The target is a nucleotidyltransferase domain-containing protein from Eubacteriales.

Target sequence: MAKLTKQEQKALDKVINHLTKVCYDQLVSVILYGSKARGNITKDSDIDLLVLVRDRNEIDRDRLYDFLLDDGIDYSLNFSLNIYDVREFQRLSAVKAPFAMNVMEEGETLWTN

Starting binder sequence: SRKMTKEEIRQFFKDLLKDFKETVLEAIKEGAGEEALWGIYDKHAMALISFFKENRVKSAELRDGAILLLRQMKAFVLQQIAENQ

None of these binders has been made or tested, so every structure and outcome here is a computed prediction.

## Design 1: Lys74His

Problem: Does the binder gain or lose affinity with Lys74His, in helix 3?

Solution: It is predicted to lose a great deal. Lys74 forms salt bridges with target Asp60 and Asp62, which the shorter, mostly neutral histidine may not sustain. The variant cannot be placed reliably on the target, however, so the cause is uncertain. The starting binder remains the baseline.

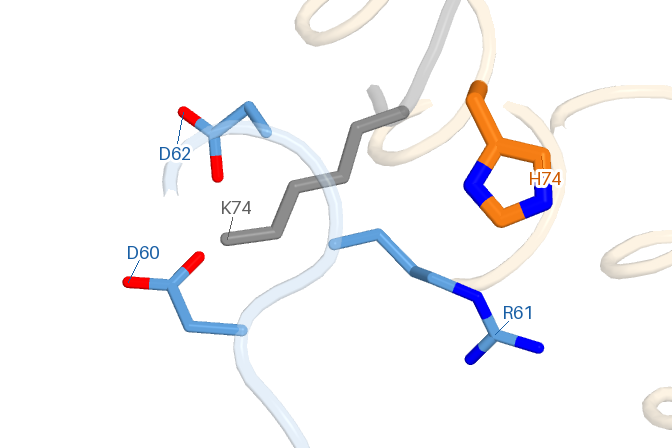
Lys74His overlaid on the earlier pose, with the old side chain gray, the new one orange, and target Asp60, Arg61 and Asp62 blue. Each close-up shows one of several predicted models, with close polar atoms joined by dashes; the text goes by what most predictions agree on, which may be fewer bonds.

## Design 2: Lys53Arg

Problem: How does Lys53Arg, in helix 2, compare with the baseline?

Solution: It probably outperforms it. Lys53 rests against target Asn78, whereas arginine hydrogen-bonds to the target backbone at Leu68, Asp74 and Leu77 and lies against Ile73 and Tyr75. Its branched tip can reach several carbonyls at once, which likely suits this target loop. Lys53Arg is carried forward.

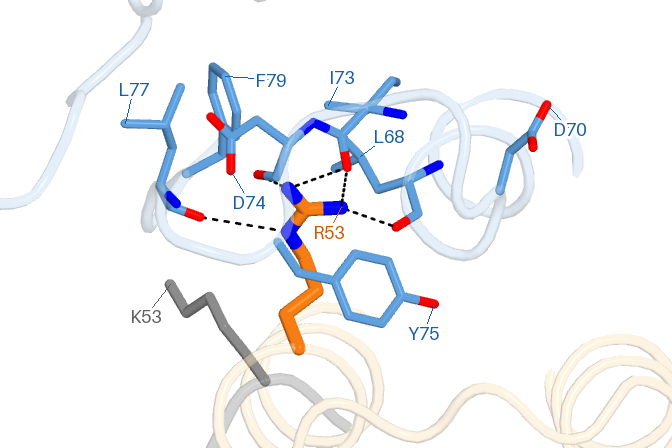
Lys53Arg among target Leu68, Ile73, Asp74, Tyr75 and Leu77.

## Design 3: Arg53Met + Lys74Glu

Problem: What does Arg53Met + Lys74Glu do to binding?

Solution: It leaves predicted binding about as it is. Met53 gives up arginine's hydrogen bonds but touches target Tyr75 and Phe79. Glu74 loses lysine's salt bridges and puts a negative charge near target Asp62. The contacts do not explain why this costs so little, and the two effects cannot be separated. Neither change is kept.

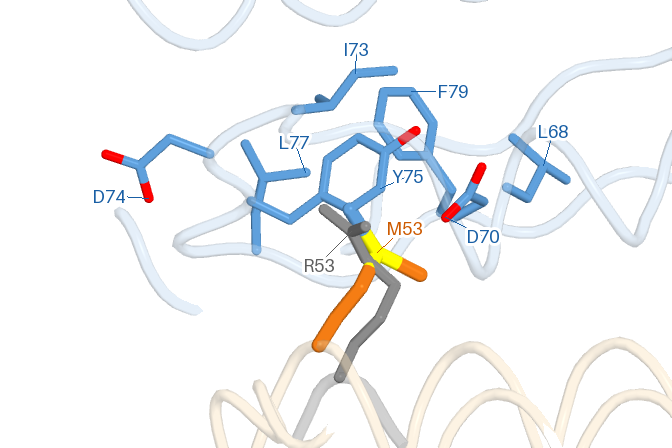
Arg53Met with target Ile73, Asp74, Tyr75, Leu77 and Phe79.

## Design 4: Glu54Lys

Problem: Is Glu54Lys, in helix 2, positive, negative or null for affinity?

Solution: Positive, by prediction. Glu54 only grazes target Asn78, while lysine settles against it and forms a salt bridge with target Asp46. Reversing the charge near that acid plausibly supplies the gain. Elsewhere, binder Arg71 adds a salt bridge with target Asp66. Glu54Lys joins the baseline.

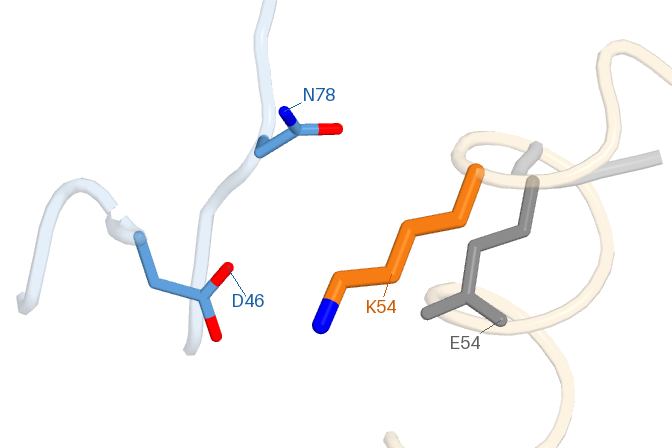
Glu54Lys beside target Asp46 and Asn78.

## Design 5: Lys3Leu

Problem: Does Lys3Leu raise or lower affinity?

Solution: Neither; computed affinity is about the same. In this loop near the binder's N-terminus, neither lysine nor leucine keeps in contact with the target. The baseline retains Lys3.

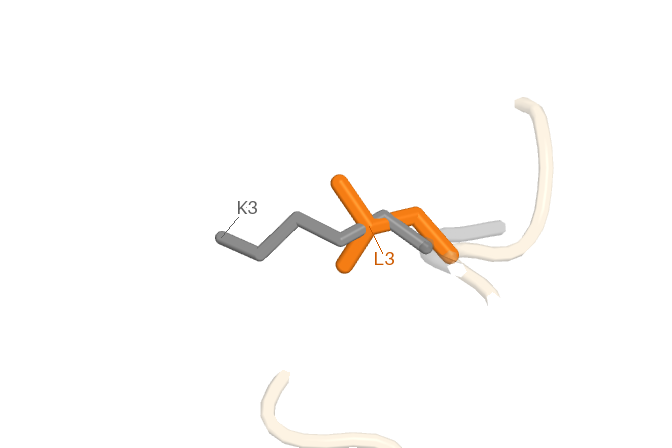
Lys3Leu, with no target residue near enough to draw.

## Design 6: Glu34Gly

Problem: How does Glu34Gly, in helix 2, fare against the baseline?

Solution: It probably matches it. Glu34 just brushes target Asn57, and glycine makes no lasting contact, so there seems to be little to lose. Glu34 stays.

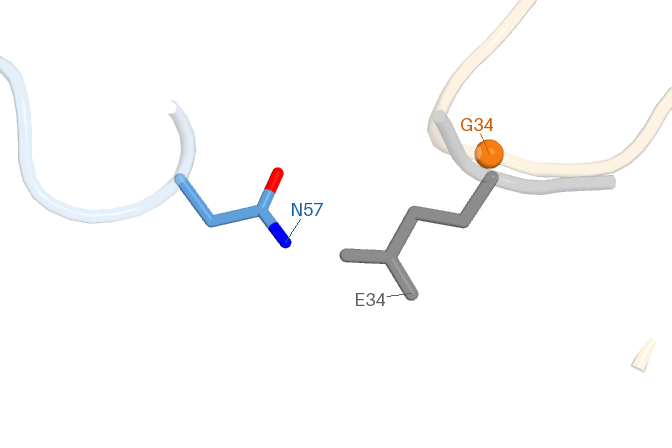
Glu34Gly near target Asn57.

## Design 7: Asp42Trp

Problem: How does Asp42Trp, in helix 2, alter binding?

Solution: It sharply erodes predicted binding. Asp42 forms a salt bridge with target Arg61 and a hydrogen bond with Tyr65. Tryptophan instead lies against target Tyr65, Leu68 and Leu81 and bonds to the Phe79 backbone, while binder Tyr41, Ala45 and Met46 each lose packing. The large ring apparently unsettles its neighbors as well as removing a charge pair. Asp42 is retained.

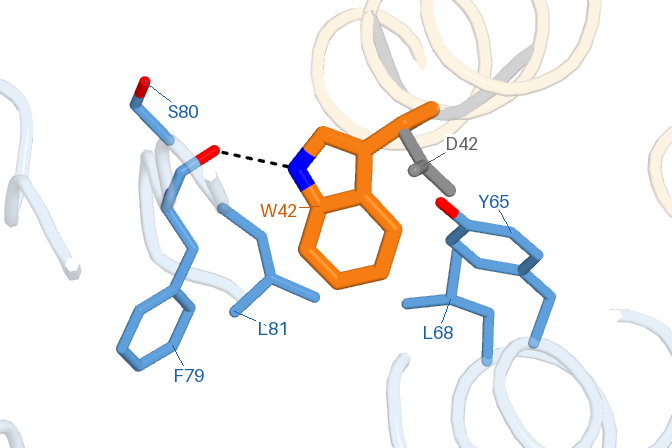
Asp42Trp with the old binder overlaid on the new pose, beside target Tyr65, Leu68, Phe79 and Leu81.

## Design 8: Lys43Gln

Problem: Does Lys43Gln rate as positive, negative or null?

Solution: Null, most likely. Although it sits next to Asp42 in the binder's helix 2, position 43 has no persistent contact with the target as either residue. The baseline is unchanged.

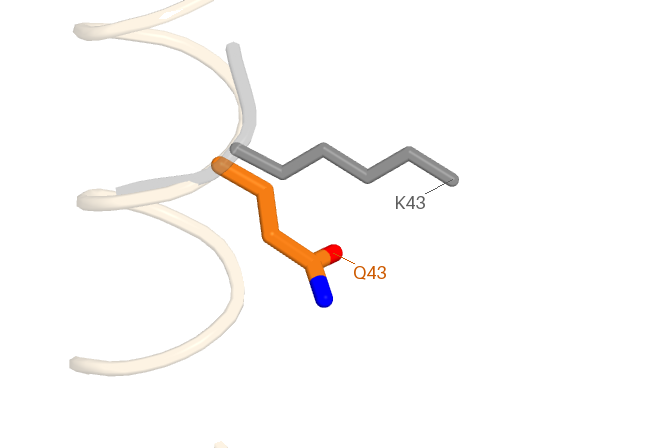
Lys43Gln, with no target residue in drawing range.

## Design 9: Glu35Ser + Ile49Val

Problem: Is affinity gained or lost with Glu35Ser + Ile49Val, both in helix 2?

Solution: A gain is predicted. Ser35 keeps the backbone hydrogen bond to target Arg56 and adds hydrogen bonds to Arg56 and Asp85. A small hydroxyl may suit this mixed-charge patch better than an acid does. Val49 still touches target Leu68 and Leu69 but, unlike isoleucine, misses Tyr65. Neither change can take sole credit, and both enter the baseline.

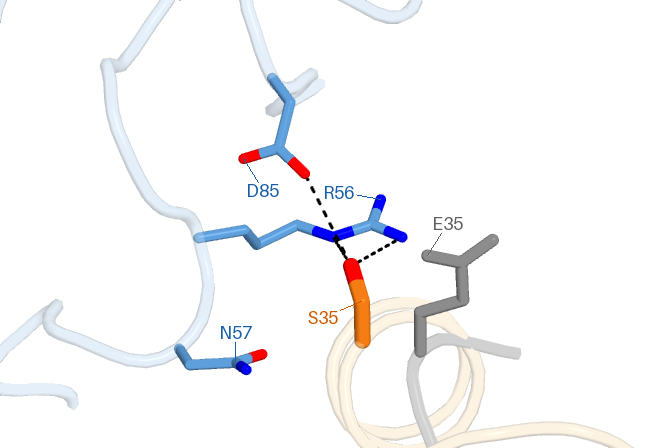
Glu35Ser with target Arg56, Asn57 and Asp85.

## Design 10: Met46Tyr + Ile67Arg

Problem: How does Met46Tyr + Ile67Arg measure up to the baseline?

Solution: It probably underperforms. In helix 2, Met46 fits against target Tyr65, Phe79, Ser80 and Leu81; tyrosine gains a hydrogen bond to target Asp46 but loses Tyr65 and Leu81. In helix 3, Arg67 keeps isoleucine's contact with target Asp66 and adds salt bridges to Asp66 and Asp70. The lost packing may outweigh these polar gains, though either change could be responsible. Both are dropped.

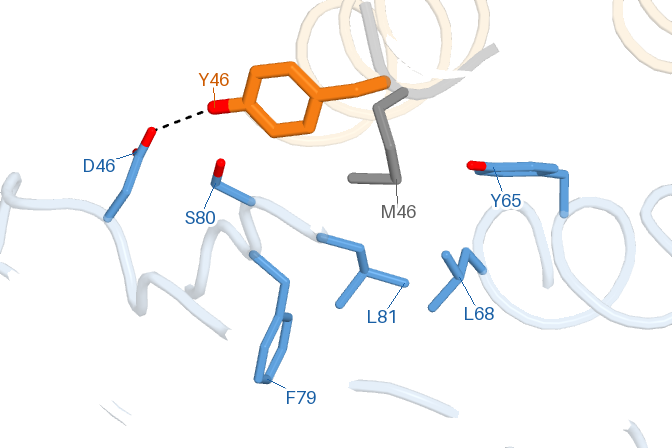
Met46Tyr among target Asp46, Tyr65, Phe79, Ser80 and Leu81.

## Design 11: Ser35Tyr

Problem: What effect does Ser35Tyr have on binding?

Solution: Modelled binding stays much the same. Tyrosine trades serine's side-chain hydrogen bonds for packing against target Arg56, Asp85 and Glu88 and a bond to the Asp85 backbone. Meanwhile, binder Glu34 and Trp38 lose touch with target Asn57. Gains and losses seem to cancel, and Ser35 stays.

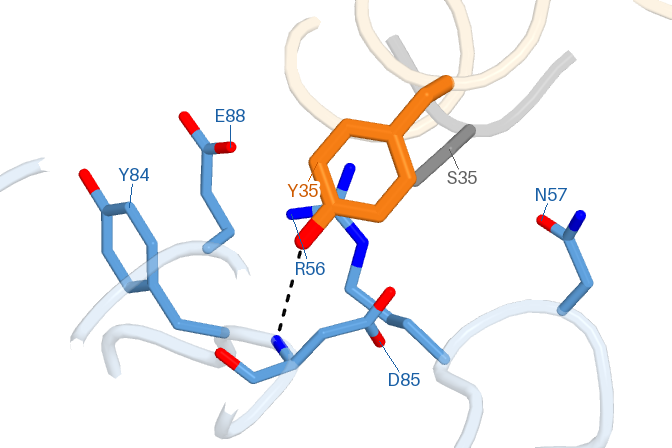
Ser35Tyr beside target Arg56, Asn57, Asp85 and Glu88.

## Design 12: Tyr41Ile

Problem: Does affinity rise or fall with Tyr41Ile, in helix 2?

Solution: It is expected to fall. Tyr41 lies against target Arg61 and Tyr65, whereas isoleucine hardly reaches Arg61. The shorter, branched side chain probably cannot cover the same surface as the ring. The baseline keeps Tyr41.

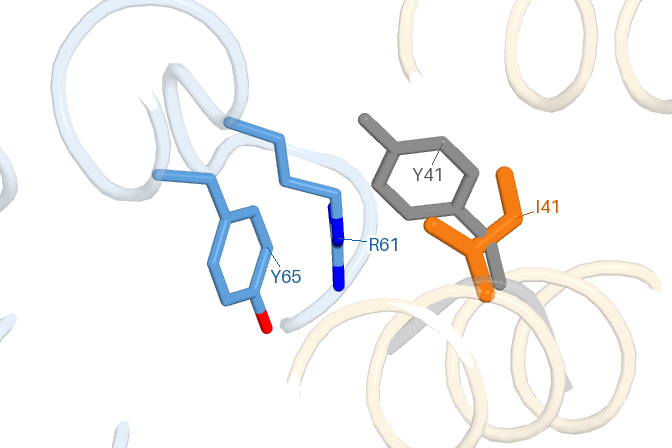
Tyr41Ile next to target Arg61 and Tyr65.

## Design 13: Asp42Leu + Arg53Met

Problem: Where does Asp42Leu + Arg53Met stand relative to the baseline?

Solution: Probably far below it. Asp42 engages target Arg61 and Tyr65, and Arg53 bonds to the target backbone at Ile73, Asp74 and Leu77. Nonpolar side chains cannot make those bonds, and no trustworthy pose shows what they do instead. Since Arg53Met is tolerated in design 3, suspicion falls on Asp42Leu, though it is not isolated here. Neither change is adopted.

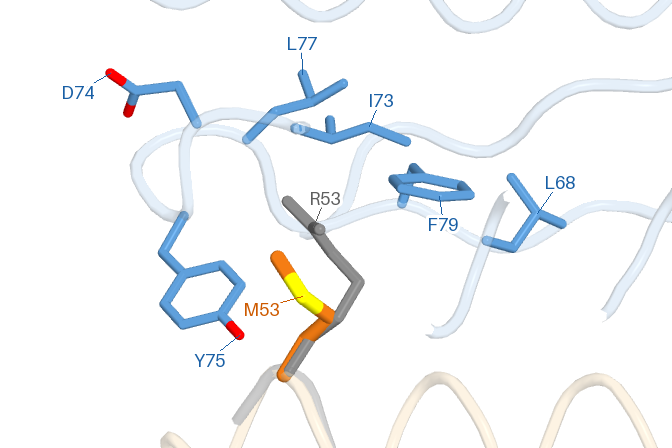
Arg53Met overlaid on the earlier pose, with target Ile73, Asp74, Tyr75, Leu77 and Phe79.

## Design 14: Arg71Asp

Problem: Is the effect of Arg71Asp, in helix 3, positive, negative or null?

Solution: Negative, most likely. Arg71 forms salt bridges with target Asp62 and Asp66. Aspartate loses both and brings its own negative charge close to Asp62. Repulsion may loosen the helix's fit, since binder Ile67 and Leu70 also lose contacts. Arg71 remains.

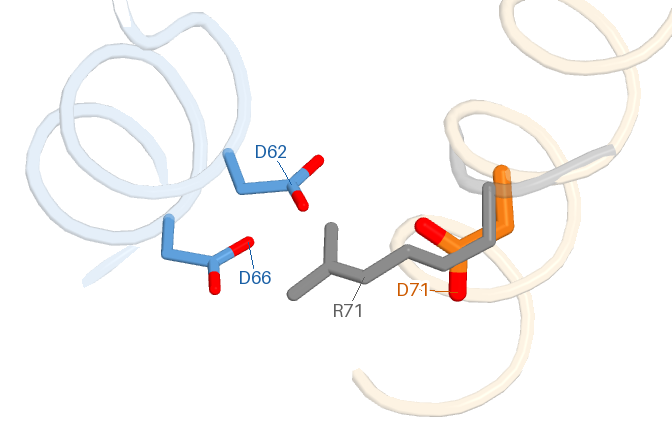
Arg71Asp facing target Asp62 and Asp66.

## Design 15: Val49Ser

Problem: Does the Val49Ser variant gain or lose affinity?

Solution: It loses predicted affinity. Serine hydrogen-bonds to the backbone of target Leu68 but gives up valine's packing against Leu68 and Leu69. Binder Arg53 also loses some of its bonds to the target backbone. A hydroxyl seems a poor substitute for nonpolar contact with these leucines, and Val49 stays.

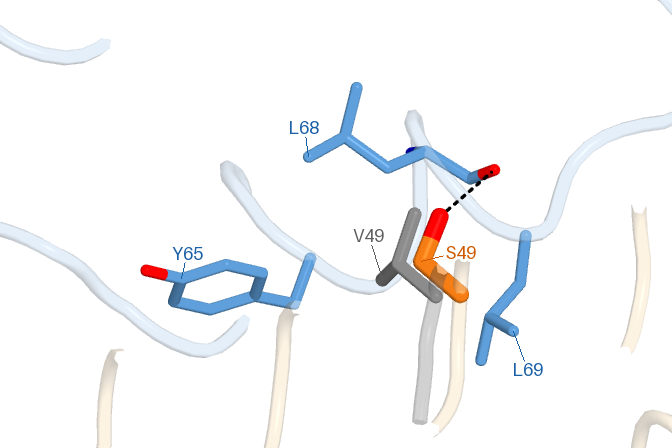
Val49Ser with target Tyr65, Leu68 and Leu69.

## Design 16: Asp42Asn

Problem: How does Asp42Asn compare with the baseline?

Solution: It probably underperforms by a wide margin. Asparagine keeps the hydrogen bond to target Tyr65 and touches Ile83, but the salt bridge with target Arg61 disappears. Because the side chains are similar in size, charge is the likely explanation, consistent with the tryptophan and leucine variants. The baseline keeps Asp42.

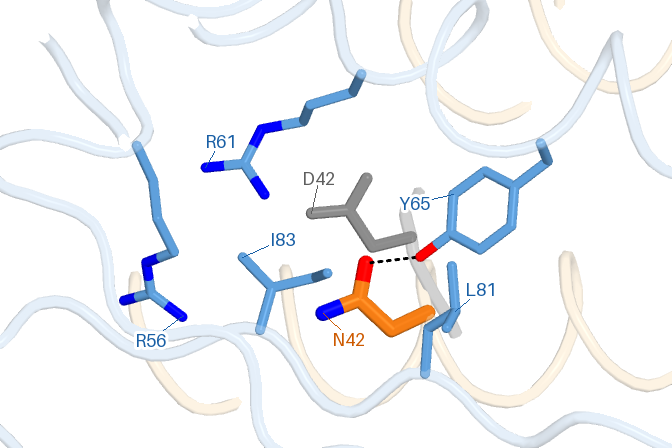
Asp42Asn among target Arg61, Tyr65, Leu81 and Ile83.

## Design 17: Val57Leu

Problem: What does Val57Leu do to binding?

Solution: It leaves computed binding roughly unchanged. From the loop between binder helices 2 and 3, both side chains merely skim target Tyr75, so the extra carbon appears to add little. Val57 is retained.

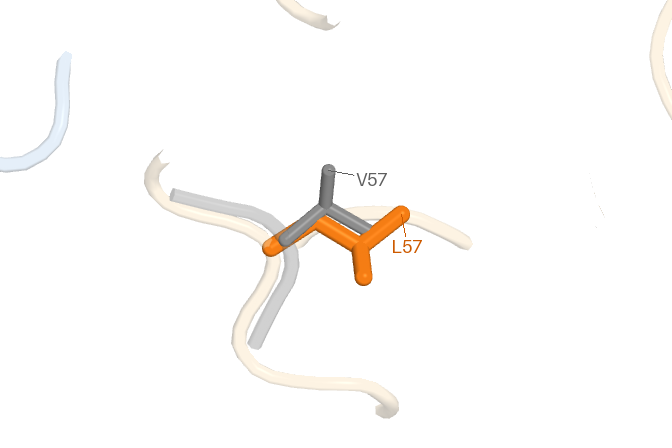
Val57Leu, with no target residue close enough to show.

## Design 18: Val49Trp + Ile67Asn

Problem: Is Val49Trp + Ile67Asn positive, negative or null for affinity?

Solution: Strongly negative, by prediction. Trp49 adds target Tyr65 and Asp66 to valine's leucine contacts, while Asn67 loses isoleucine's contact with target Asp66 and only grazes Asp62. Binder Glu34, Ser35 and Trp38 lose contacts too, suggesting that the bulky ring shifts helix 2. Asn67 may also contribute, and neither change is kept.

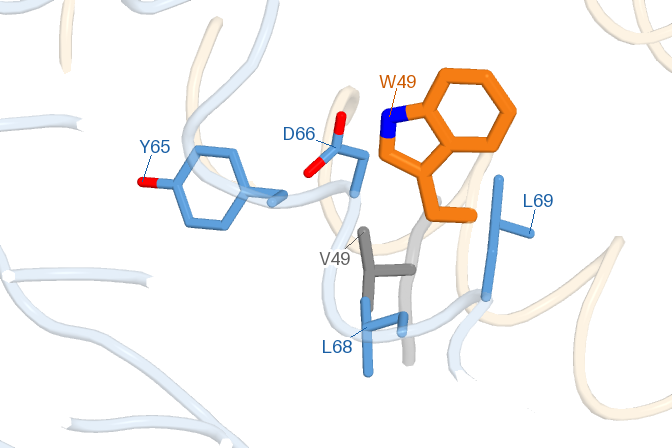
Val49Trp beside target Tyr65, Asp66, Leu68 and Leu69.

## What the predictions favor

The best binder overall is design 9, which carries Glu35Ser + Ile49Val + Lys53Arg + Glu54Lys. It is predicted to bind far better than the start, with a confidently modelled interface.

Its sequence: SRKMTKEEIRQFFKDLLKDFKETVLEAIKEGAGESALWGIYDKHAMALVSFFRKNRVKSAELRDGAILLLRQMKAFVLQQIAENQ

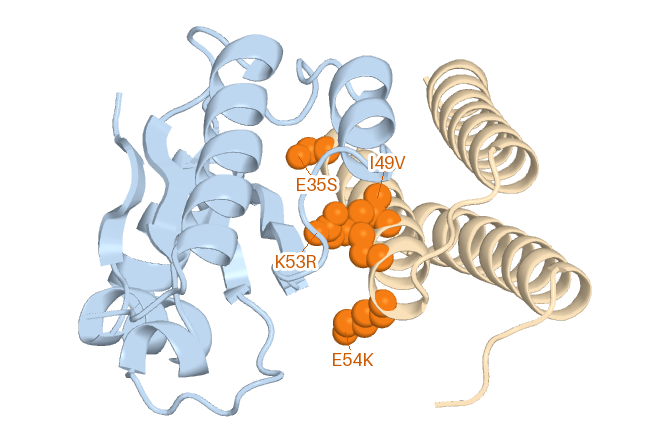
The final complex, with the target pale blue, the binder pale orange and the side chains that differ from the start as orange spheres.

Binder helices 2 and 3 carry the interface. The clearest predicted preference is for aspartate at binder position 42, paired with target Arg61 and Tyr65. Around it, the predictions favor an aromatic ring at 41 and a compact nonpolar residue at 49, against target Leu68 and Leu69. Methionine at 46 and isoleucine at 67 look worth keeping, though they are varied only alongside other changes.

Toward the edges, the predictions favor lysine at binder position 54 and arginine at 71, both facing target aspartates. Arginine is preferred over lysine at 53, where it reaches the backbone of a target loop, and serine or tyrosine serves at 35. Lysine is the safer choice at 74: histidine fares badly, although glutamate is tolerated together with Arg53Met. The changes tried at binder positions 3, 34, 43 and 57 make little difference.

The predictions argue against removing the charge at binder position 42, placing an acid at 71, or making 49 polar or, less certainly, bulky. Throughout, a new contact needs to be weighed against the packing and charge pairs it displaces.